Antibody substitutions at the AlkR interface

The target is the HTH-type transcriptional regulator AlkR from Actinomycetes: MSRRSFARHFRSATGTSPHAWLRDQRLSLAEELLETTGLSIEQIATRVGYRHAAILREQFAARRGVSPSAYRRTFRRA

The starting binder is an antibody Fv: VH: EVQLVQSGAEVKKPGESLKISCKGSGYTFTNYPIGWVRQMPGKGLEWMGFIRTYIGSTNYAPSFQGQVTISADKSISTAYLQWSSLKASDTAMYYCARLTIPRERRVFDSWGQGTLVTVSS VL: DIQMTQSPSSLSASVGDRVTITCRASQSIDSYLAWYQQKPGKAPKLLIYAASSLQSGVPSRFSGSGSGTDFTLTISSLQPEDFATYYCQQLLGPPKTFGQGTKVEIK

A model of the two together, with the target as the first chain:
């Protein structure tokens, strides 16, 4: 299967590109871990497949509009 | 009082688009994700996915990925479930529900009344 | 995905009976499990959260137990209003899957 054929098939089946899909999966897992655990941002970054916490912070802020720490704080006060 | 009020029943033909709504009141909308659940006639509850209303991120069950769109407008405390092209197999009751976040009480504690969607020729 | 298997799929019981419904997860979900009641034409209603915690306003005849993979909903003395379909749901991972349901019917 060619790279273009795989990407076309993947988009047909999922509605997104393979790269965007992987990014969304990593961020979605990070969101779940921020909600359900006390793991540090460093630990979460490693768990979801980033080399460094800085990368998670950058991607999360770019895609979600807030920092991981700010997100976690929103529902801890509740 | 926490309430989730859904839009009214819909009768549609195959191929038509549809967007149904779920309006939350009595609480801070952005503090709780909103999930969507399908129940086909005579069948059990099926998890479709949710939206984290504060940050706008979505998560879909595999069988619904690419089949529906979940969105929200937090300025009016409303979540949406949308089809670009309905099929007869989309005939079902659709519920919205809010998810509590804290791990010790993680659950869908409030449910909308349901929206019946009927798709027929 | 975490599969949730309920047993039995249906049962018949009389008012006053003790009813036990089980739910098994395909992998450990700790205590991230809820039980819901649904009557025909109505939205599901939360009964039990965190496997064993009773939701406010739910009668004390309902109880939940278990952790890990095996969970039980018990109705200690069935009342006429308890004839309904019951669902478990795991809340640990996405997708947040339901069991297939257990219909409790009058004998």
């Amino acid at each position: 299967m060619s790279r273009r054929s795989f990407a076309r098939h993947f988009r047909s089946a999922t509605g997104t590109s393979p790269h965007a899909w992987l990014r969304d999966q990593r961020l979605s897992l990070a969101e779940e871990l921020l909600e359900t655990t006390g793991l540090s941002i460093e630990q979460i970054a490693t768990r979801v497949g980033y080399r460094h916490a800085a990368i998670l912070r950058e991607q999360f802020a770019a895609r979600r509009g807030v920092s991981p720490s700010a997100y976690r704080r929103t529902f801890r006060r509740a | 009082e926490v309430q989730l009020v859904q839009s009214g029943a819909e009768v549609k033909k195959p191929g038509e688009s549809l967007k149904i709504s779920c309006k939350g009141s009595g609480y801070t909308f952005t503090n709780y994700p909103i999930g969507w659940v399908r129940q086909m006639p005579g069948k059990g509850l099926e998890w479709m996915g949710f939206i984290r209303t504060y940050i706008g991120s979505t998560n879909y069950a595999p069988s619904f990925q690419g089949q529906v769109t979940i969105s929200a407008d937090k300025s009016i405390s409303t979540a949406y479930l949308q089809w670009s092209s309905l099929k007869a197999s989309d005939t079902a009751m659709y519920y919205c529900a809010r998810l509590t976040i804290p791990r010790e009480r993680r659950v869908f504690d409030s449910w909308g009344q349901g929206t019946l969607v009927t798709v027929s020729s | 995905d975490i599969q949730m298997t309920q047993s039995p799929s249906s049962l018949s019981a009389s008012v006053g009976d003790r009813v036990t419904i089980t739910c098994r997860a395909s992998q450990s979900i700790d205590s991230y499990l809820a039980w819901y009641q649904q009557k025909p034409g109505k939205a599901p209603k939360l009964l039990i959260y965190a496997a064993s915690s009773l939701q406010s306003g739910v009668p004390s005849r309902f109880s939940g137990s278990g952790s890990g993979t095996d969970f039980t909903l018990t109705i200690s003395s069935l009342q006429p209003e308890d004839f309904a379909t019951y669902y478990c749901q795991q809340l640990l991972g996405p997708p947040k899957t339901f069991g297939q349901g257990t219909k409790v019917e009058i004998k």

Numbering runs sequentially along each chain and follows no antibody scheme. The site on AlkR is mostly helical. Its acidic Glu31, Glu32 and Glu35 all form salt bridges with heavy-chain Arg52. Heavy-chain Arg106 also pairs with the latter two, and light-chain Lys96 with target Glu32. Nearby, target Thr36, Arg64, Tyr71, Thr74 and Phe75 give CDR-H2 and CDR-H3 surfaces to rest against.

Every structure here is predicted, and the effect of each substitution is inferred from a model's assessment of the interface, not measured. Each mutant is built from and compared with the current lead, initially the starting design.

Heavy-chain R52H with light-chain L91R and K96E ranks far worse. The model cannot place this mutant reliably, so only the old contacts can guide us. Histidine is shorter than arginine and mostly neutral, while K96E puts a negative charge where lysine met target Glu32. A poorer charge match with the acidic patch is the likely cause.

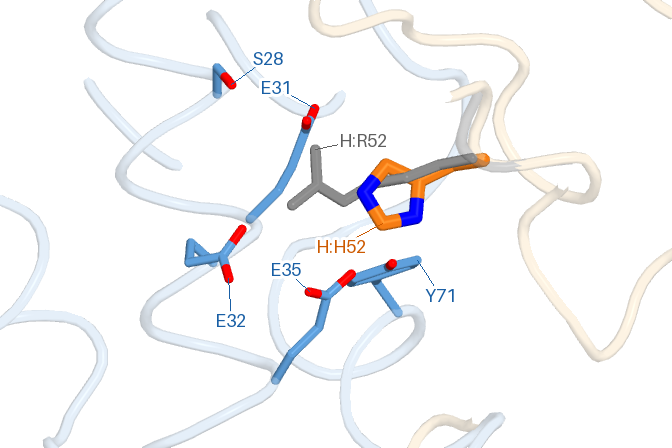
Heavy-chain R52H overlaid on the earlier pose near target Glu31, Glu32 and Glu35, with the old side chain gray, the new one orange and target residues blue. The close-ups each come from a single predicted structure, whose polar contacts are dashed; some don't hold up in repeat predictions, and the text doesn't count them.

A mutant carrying heavy-chain I55V, S57W, I101L and R106P scores far below the current lead, and its position on the target is uncertain. Heavy-chain Ser57 donates a hydrogen bond to target Glu31 in a spot where tryptophan may not fit, and proline cannot supply the salt bridges of heavy-chain Arg106. Either could outweigh the milder isoleucine replacements.

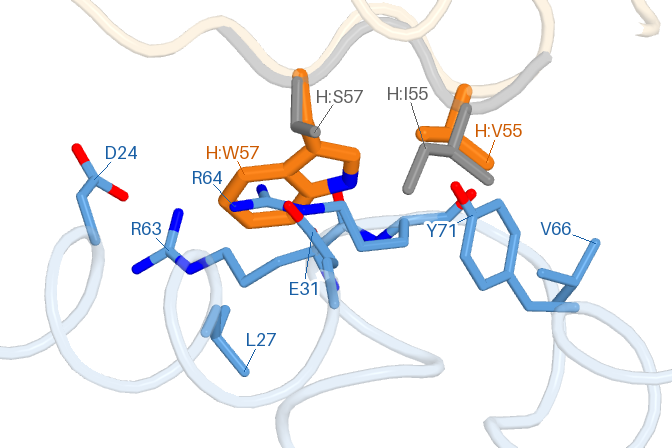
Heavy-chain S57W and I55V overlaid on the earlier pose near target Glu31, Arg64 and Tyr71.

Combining heavy-chain Y54W, S57M, I101Q and R106Y gives a far worse ranking. No dependable pose emerges. The same serine hydroxyl and arginine charge are missing, and a polar amide replaces the isoleucine that lies against target Glu35 and Phe75. These effects cannot be separated.

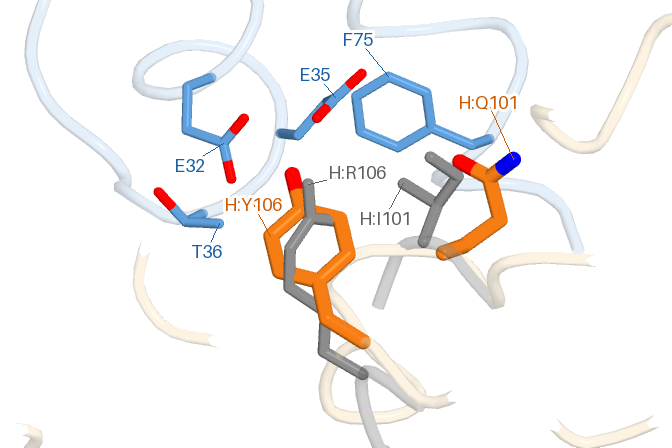
Heavy-chain R106Y and I101Q overlaid on the earlier pose beside target Glu32, Glu35, Thr36 and Phe75.

With heavy-chain S57Y and R106S plus light-chain L91V, the design scores far below the current lead. Its new contacts are unresolved. Light-chain Leu91 only grazes target Glu32, so suspicion falls on the heavy chain, which gains a ring in place of a small hydrogen-bond donor and loses a charge.

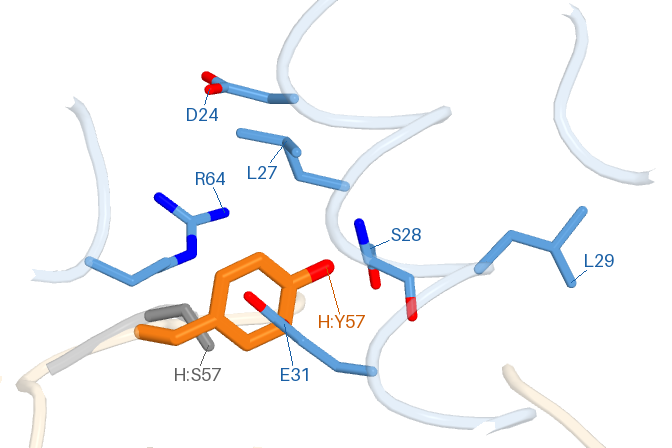
Heavy-chain S57Y overlaid on the earlier pose among target Leu27, Ser28, Glu31 and Arg64.

Heavy-chain Y54I, I55L and I101R together rank far worse, without a trustworthy pose. In the current lead, the first two positions touch target Tyr71 and the third touches target Phe75. All the salt-bridging residues are retained, which suggests that the fit against these aromatic rings matters too.

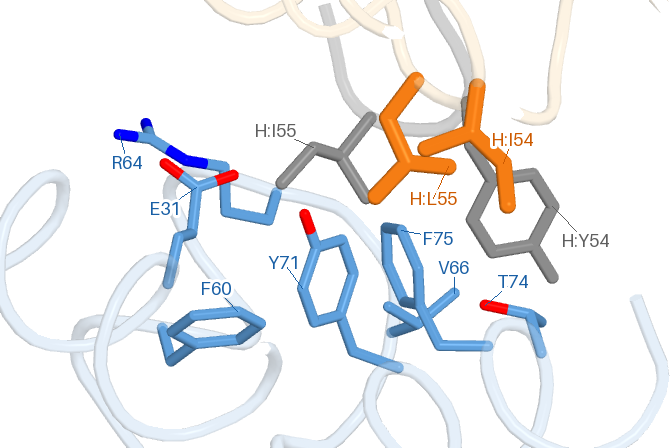
Heavy-chain I55L and Y54I with target Glu31, Arg64, Tyr71 and Thr74.

The single substitution heavy-chain N31L scores far below the current lead. The original asparagine only brushes target Thr74, yet with leucine the model no longer settles on a complex. So slight a contact does not explain the drop.

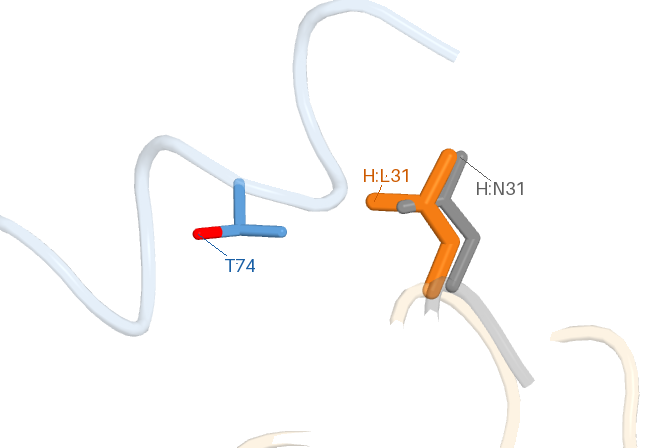
Heavy-chain N31L overlaid on the earlier pose next to target Thr74.

Heavy-chain I55R, S57T, R103I and F108H yield a mutant that ranks worse, and the antibody adopts a different pose. Heavy-chain Arg55 and Thr57 engage target Glu32, through a salt bridge and a hydrogen bond respectively, whereas their predecessors meet target Glu31. Heavy-chain position 103 leaves target Thr36 for Arg63 and Arg64. Plausible new contacts need not make up for the arrangement they replace.

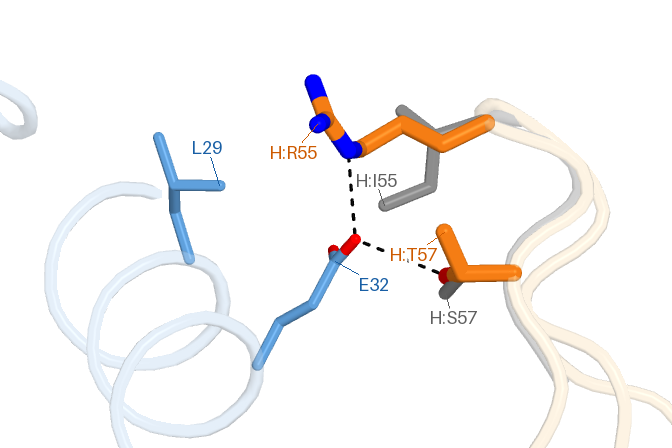
Heavy-chain I55R and S57T near target Leu29 and Glu32, with the old binder overlaid on the new pose.

The mutant with heavy-chain F50L, R103Y and R106H scores below the current lead. Heavy-chain Tyr103 and His106 both still touch target Thr36, and light-chain Tyr32 takes over hydrogen bonding to its backbone from heavy-chain Arg103. The salt bridges from heavy-chain position 106 to target Glu32 and Glu35 disappear, which is probably the main cost.

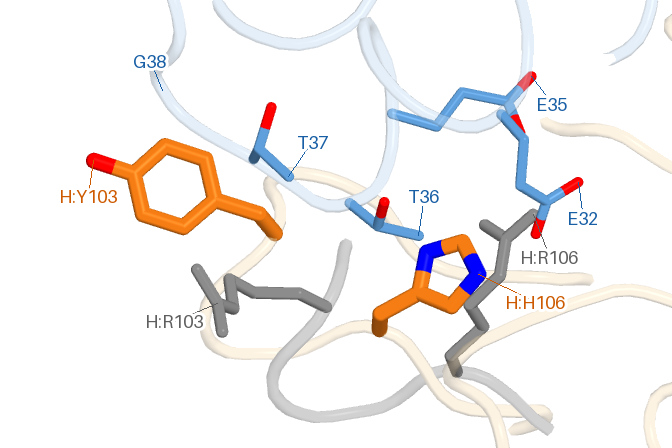
Heavy-chain R106H and R103Y with target Glu32, Glu35 and Thr36.

On its own, heavy-chain R106Q ranks far worse, leaving no reliable pose. Glutamine is fairly long and polar, but has no charge to offer target Glu32 and Glu35. Because nothing else changes, this is the clearest evidence that the arginine matters, presumably through its salt bridges.

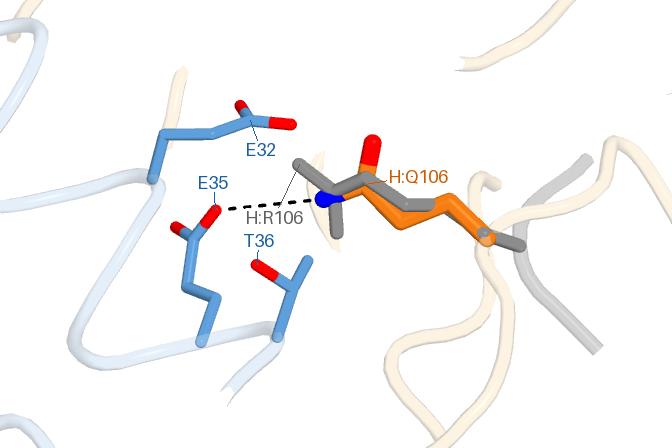
Heavy-chain R106Q with target Glu32, Glu35 and Thr36.

Heavy-chain N31H and S57Y, joined by light-chain Y32Q, score far below the current lead. The complex is too uncertain to interpret. Of the residues replaced, only heavy-chain Ser57 has substantial contacts, with target Glu31 and Arg64. Crowding there is plausible, although N31L has shown that a marginal position can also be sensitive.

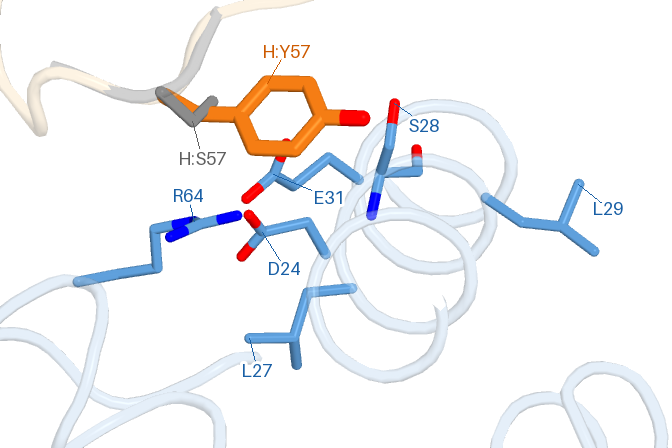
Heavy-chain S57Y overlaid on the earlier pose near target Asp24, Ser28, Glu31 and Arg64.

Pairing heavy-chain R52T and Y54Q with light-chain Y32D and L91I makes the design rank far worse, with no credible placement. Threonine cannot reproduce the bridges from heavy-chain Arg52 to the target glutamates, and glutamine gives up the ring lying against target Tyr71 and Thr74. An added aspartate near an acidic site may compound these losses.

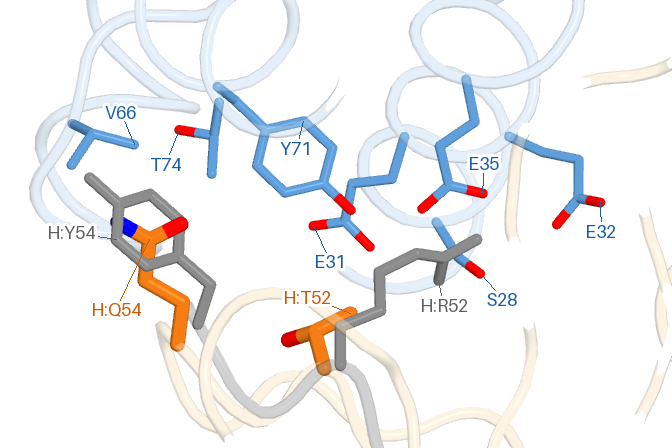
Heavy-chain R52T and Y54Q overlaid on the earlier pose near target Glu31, Glu32, Glu35, Tyr71 and Thr74.

Light-chain Y32F alone ranks better and becomes the current lead. The substitution keeps the ring and removes its hydroxyl. The tyrosine only skims target Thr36, and the phenylalanine has no consistent target contact in this mutant, so the contacts leave the gain unexplained.

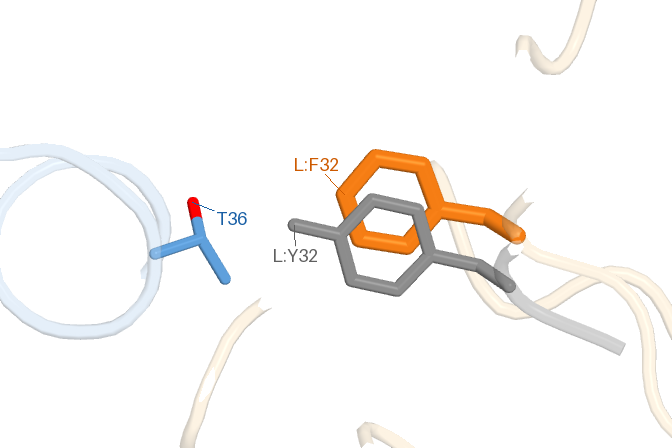
Light-chain Y32F beside target Thr36.

Heavy-chain P33H, I55T and I101V score above that lead, and all three are carried forward. Where the proline has no regular partner, heavy-chain His33 hydrogen-bonds to target Glu35 and lies against Phe75. Heavy-chain Thr55, branched like isoleucine, stays against target Arg64 and Tyr71 while adding a hydrogen bond to Glu31. Heavy-chain Val101 preserves the contacts with target Glu35 and Phe75.

Nearby, heavy-chain Tyr54 gains contact with target Val66 and a hydrogen bond to Thr74, while heavy-chain Asn59 loses its bond to target Ser28. The new hydrogen bonds to the glutamates are a reasonable explanation for the gain, though no single substitution can be credited.

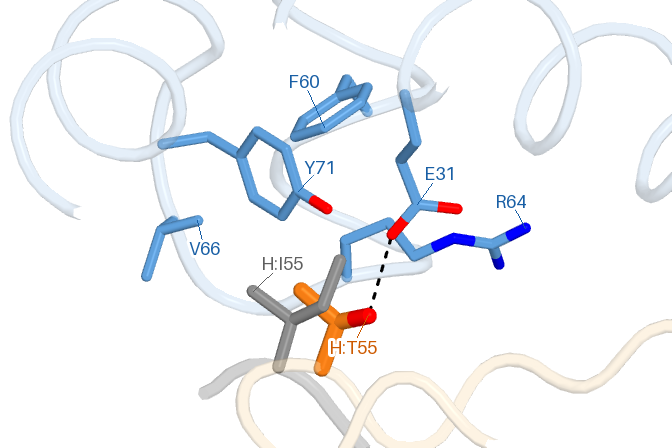
Heavy-chain I55T with target Glu31, Arg64, Val66 and Tyr71.

Adding heavy-chain T30W, S57Q and R103T produces a mutant that ranks far worse. Heavy-chain Gln57 touches target Glu31 but lacks the serine's hydrogen bond and its contact with target Arg64. Heavy-chain Thr103 loses the bond to the backbone of target Thr36, and heavy-chain Tyr54 slips off target Phe75. The tryptophan hardly reaches the target, so it probably offers little in return.

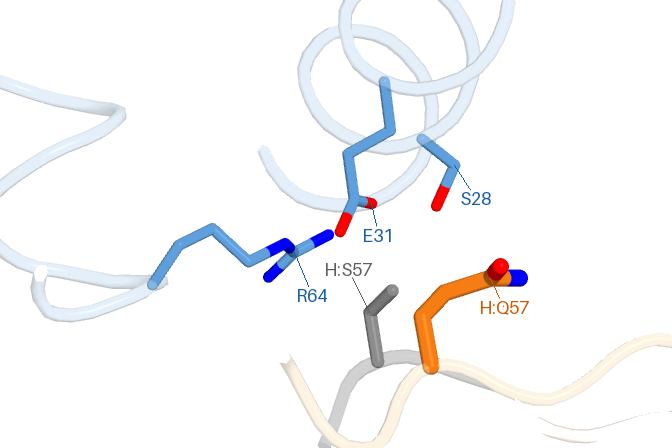
Heavy-chain S57Q with target Ser28, Glu31 and Arg64.

Heavy-chain F50L, Y54F, T58V and R103K score about level with the current lead and are not kept. Heavy-chain Phe54 still covers target Val66, Tyr71, Thr74 and Phe75, and heavy-chain Lys103 still meets target Thr36, but each position loses its hydrogen bond. Those bonds may be dispensable, or offset by the restored bond between heavy-chain Asn59 and target Ser28.

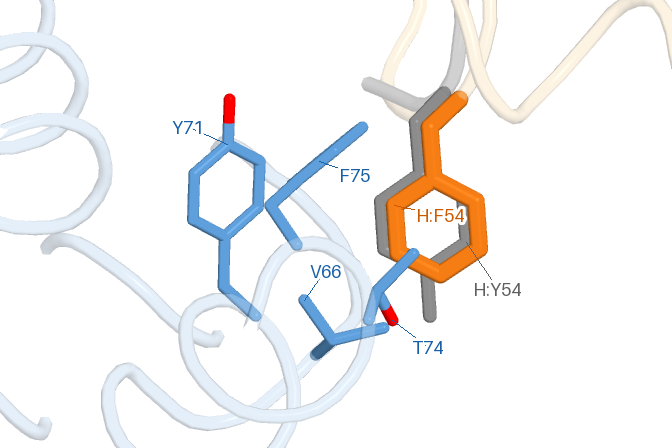
Heavy-chain Y54F with target Val66, Tyr71, Thr74 and Phe75.

With heavy-chain N31L, Y54K, R103K and F108Y, the design ranks better and takes over as the current lead. Heavy-chain Leu31 now rests on target Thr74. Heavy-chain Lys54 keeps contact with target Tyr71 and Thr74 but gives up Val66, Phe75 and the hydrogen bond. Heavy-chain Lys103 touches target Thr36 without bonding to its backbone, and heavy-chain Tyr108 has no persistent target contact.

The leucine's packing or the extra positive charge near an acidic surface could contribute, but neither is isolated. Since N31L alone ranks far worse in the starting design, its effect appears to depend on the surrounding sequence.

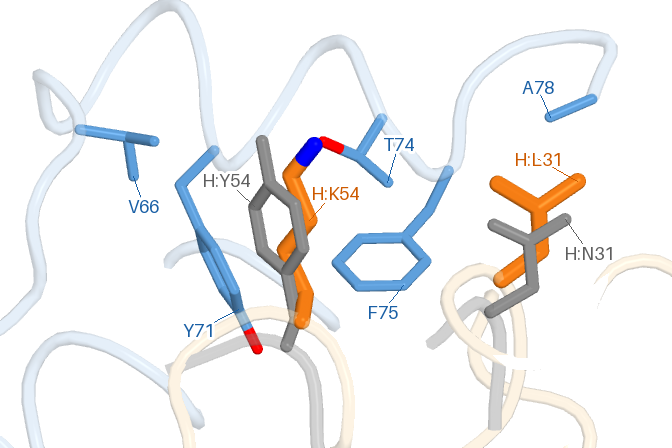
Heavy-chain Y54K and N31L with target Val66, Tyr71, Thr74 and Phe75.

Heavy-chain L31N, T55L and P102S with light-chain F32Y score below the current lead. The two reversions loosen contact with target Thr74 and Thr36, and the serine loses the proline's contact with target Phe75. Heavy-chain Lys54 also leaves target Thr74. Heavy-chain Leu55 reaches target Phe60 but cannot hydrogen-bond to Glu31, and its extra packing apparently does not cover the combined losses.

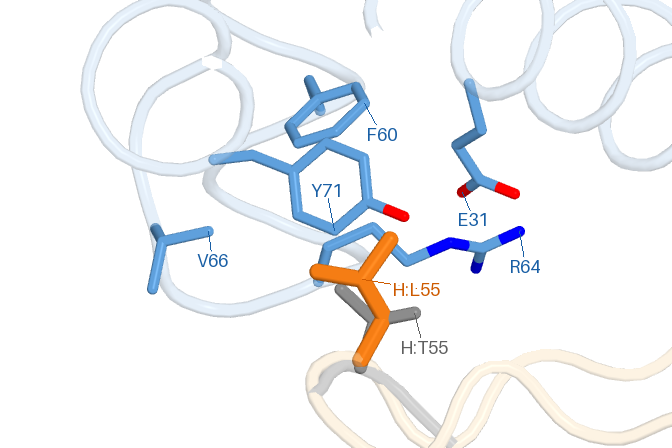
Heavy-chain T55L with target Glu31, Phe60, Arg64 and Tyr71.

Heavy-chain T55E by itself ranks far worse, and the model finds no convincing pose. A small hydroxyl-bearing side chain that bonds to target Glu31 gives way to a longer, negatively charged one. Repulsion between the glutamates is a likely reason, despite the nearby target Arg64.

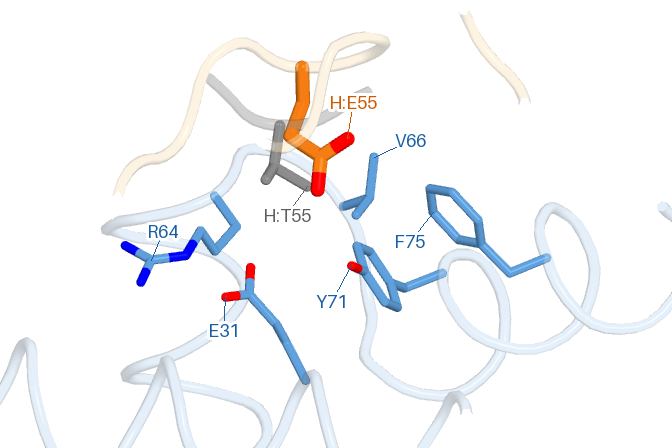
Heavy-chain T55E with target Glu31, Arg64 and Tyr71.

The best design overall carries heavy-chain N31L, P33H, Y54K, I55T, I101V, R103K and F108Y with light-chain Y32F. It ranks far better than the start, and its interface is predicted with confidence.

Its sequence is: VH: EVQLVQSGAEVKKPGESLKISCKGSGYTFTLYHIGWVRQMPGKGLEWMGFIRTKTGSTNYAPSFQGQVTISADKSISTAYLQWSSLKASDTAMYYCARLTVPKERRVYDSWGQGTLVTVSS VL: DIQMTQSPSSLSASVGDRVTITCRASQSIDSFLAWYQQKPGKAPKLLIYAASSLQSGVPSRFSGSGSGTDFTLTISSLQPEDFATYYCQQLLGPPKTFGQGTKVEIK

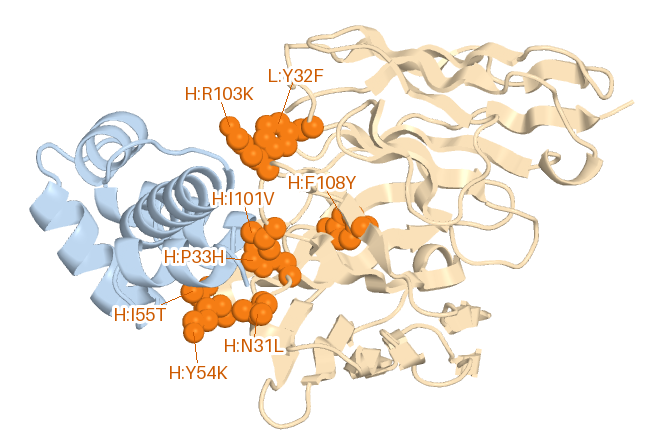
The whole final complex, with the target pale blue, the binder pale orange and side chains that differ from the start shown as orange spheres.

Against AlkR, the predictions favor positive charge facing target Glu31, Glu32 and Glu35, supplied by heavy-chain Arg52 and Arg106 and light-chain Lys96. Of these, only Arg106 is tested alone. They also favor compact hydrogen-bond donors around those charges: heavy-chain Thr55 and Ser57 for target Glu31, and heavy-chain His33 for target Glu35.

Beyond the acidic patch, the preferred design places nonpolar heavy-chain Val101 and Pro102 against target Phe75, and light-chain Phe32 beside target Thr36. Heavy-chain position 54 accepts tyrosine, phenylalanine or lysine in the combinations tried, position 103 accepts arginine or lysine, and leucine at position 31 depends on context. The predictions argue against removing the central positive charges, putting a bulky side chain at heavy-chain position 57, or placing an acidic one at heavy-chain position 55 beside target Glu31.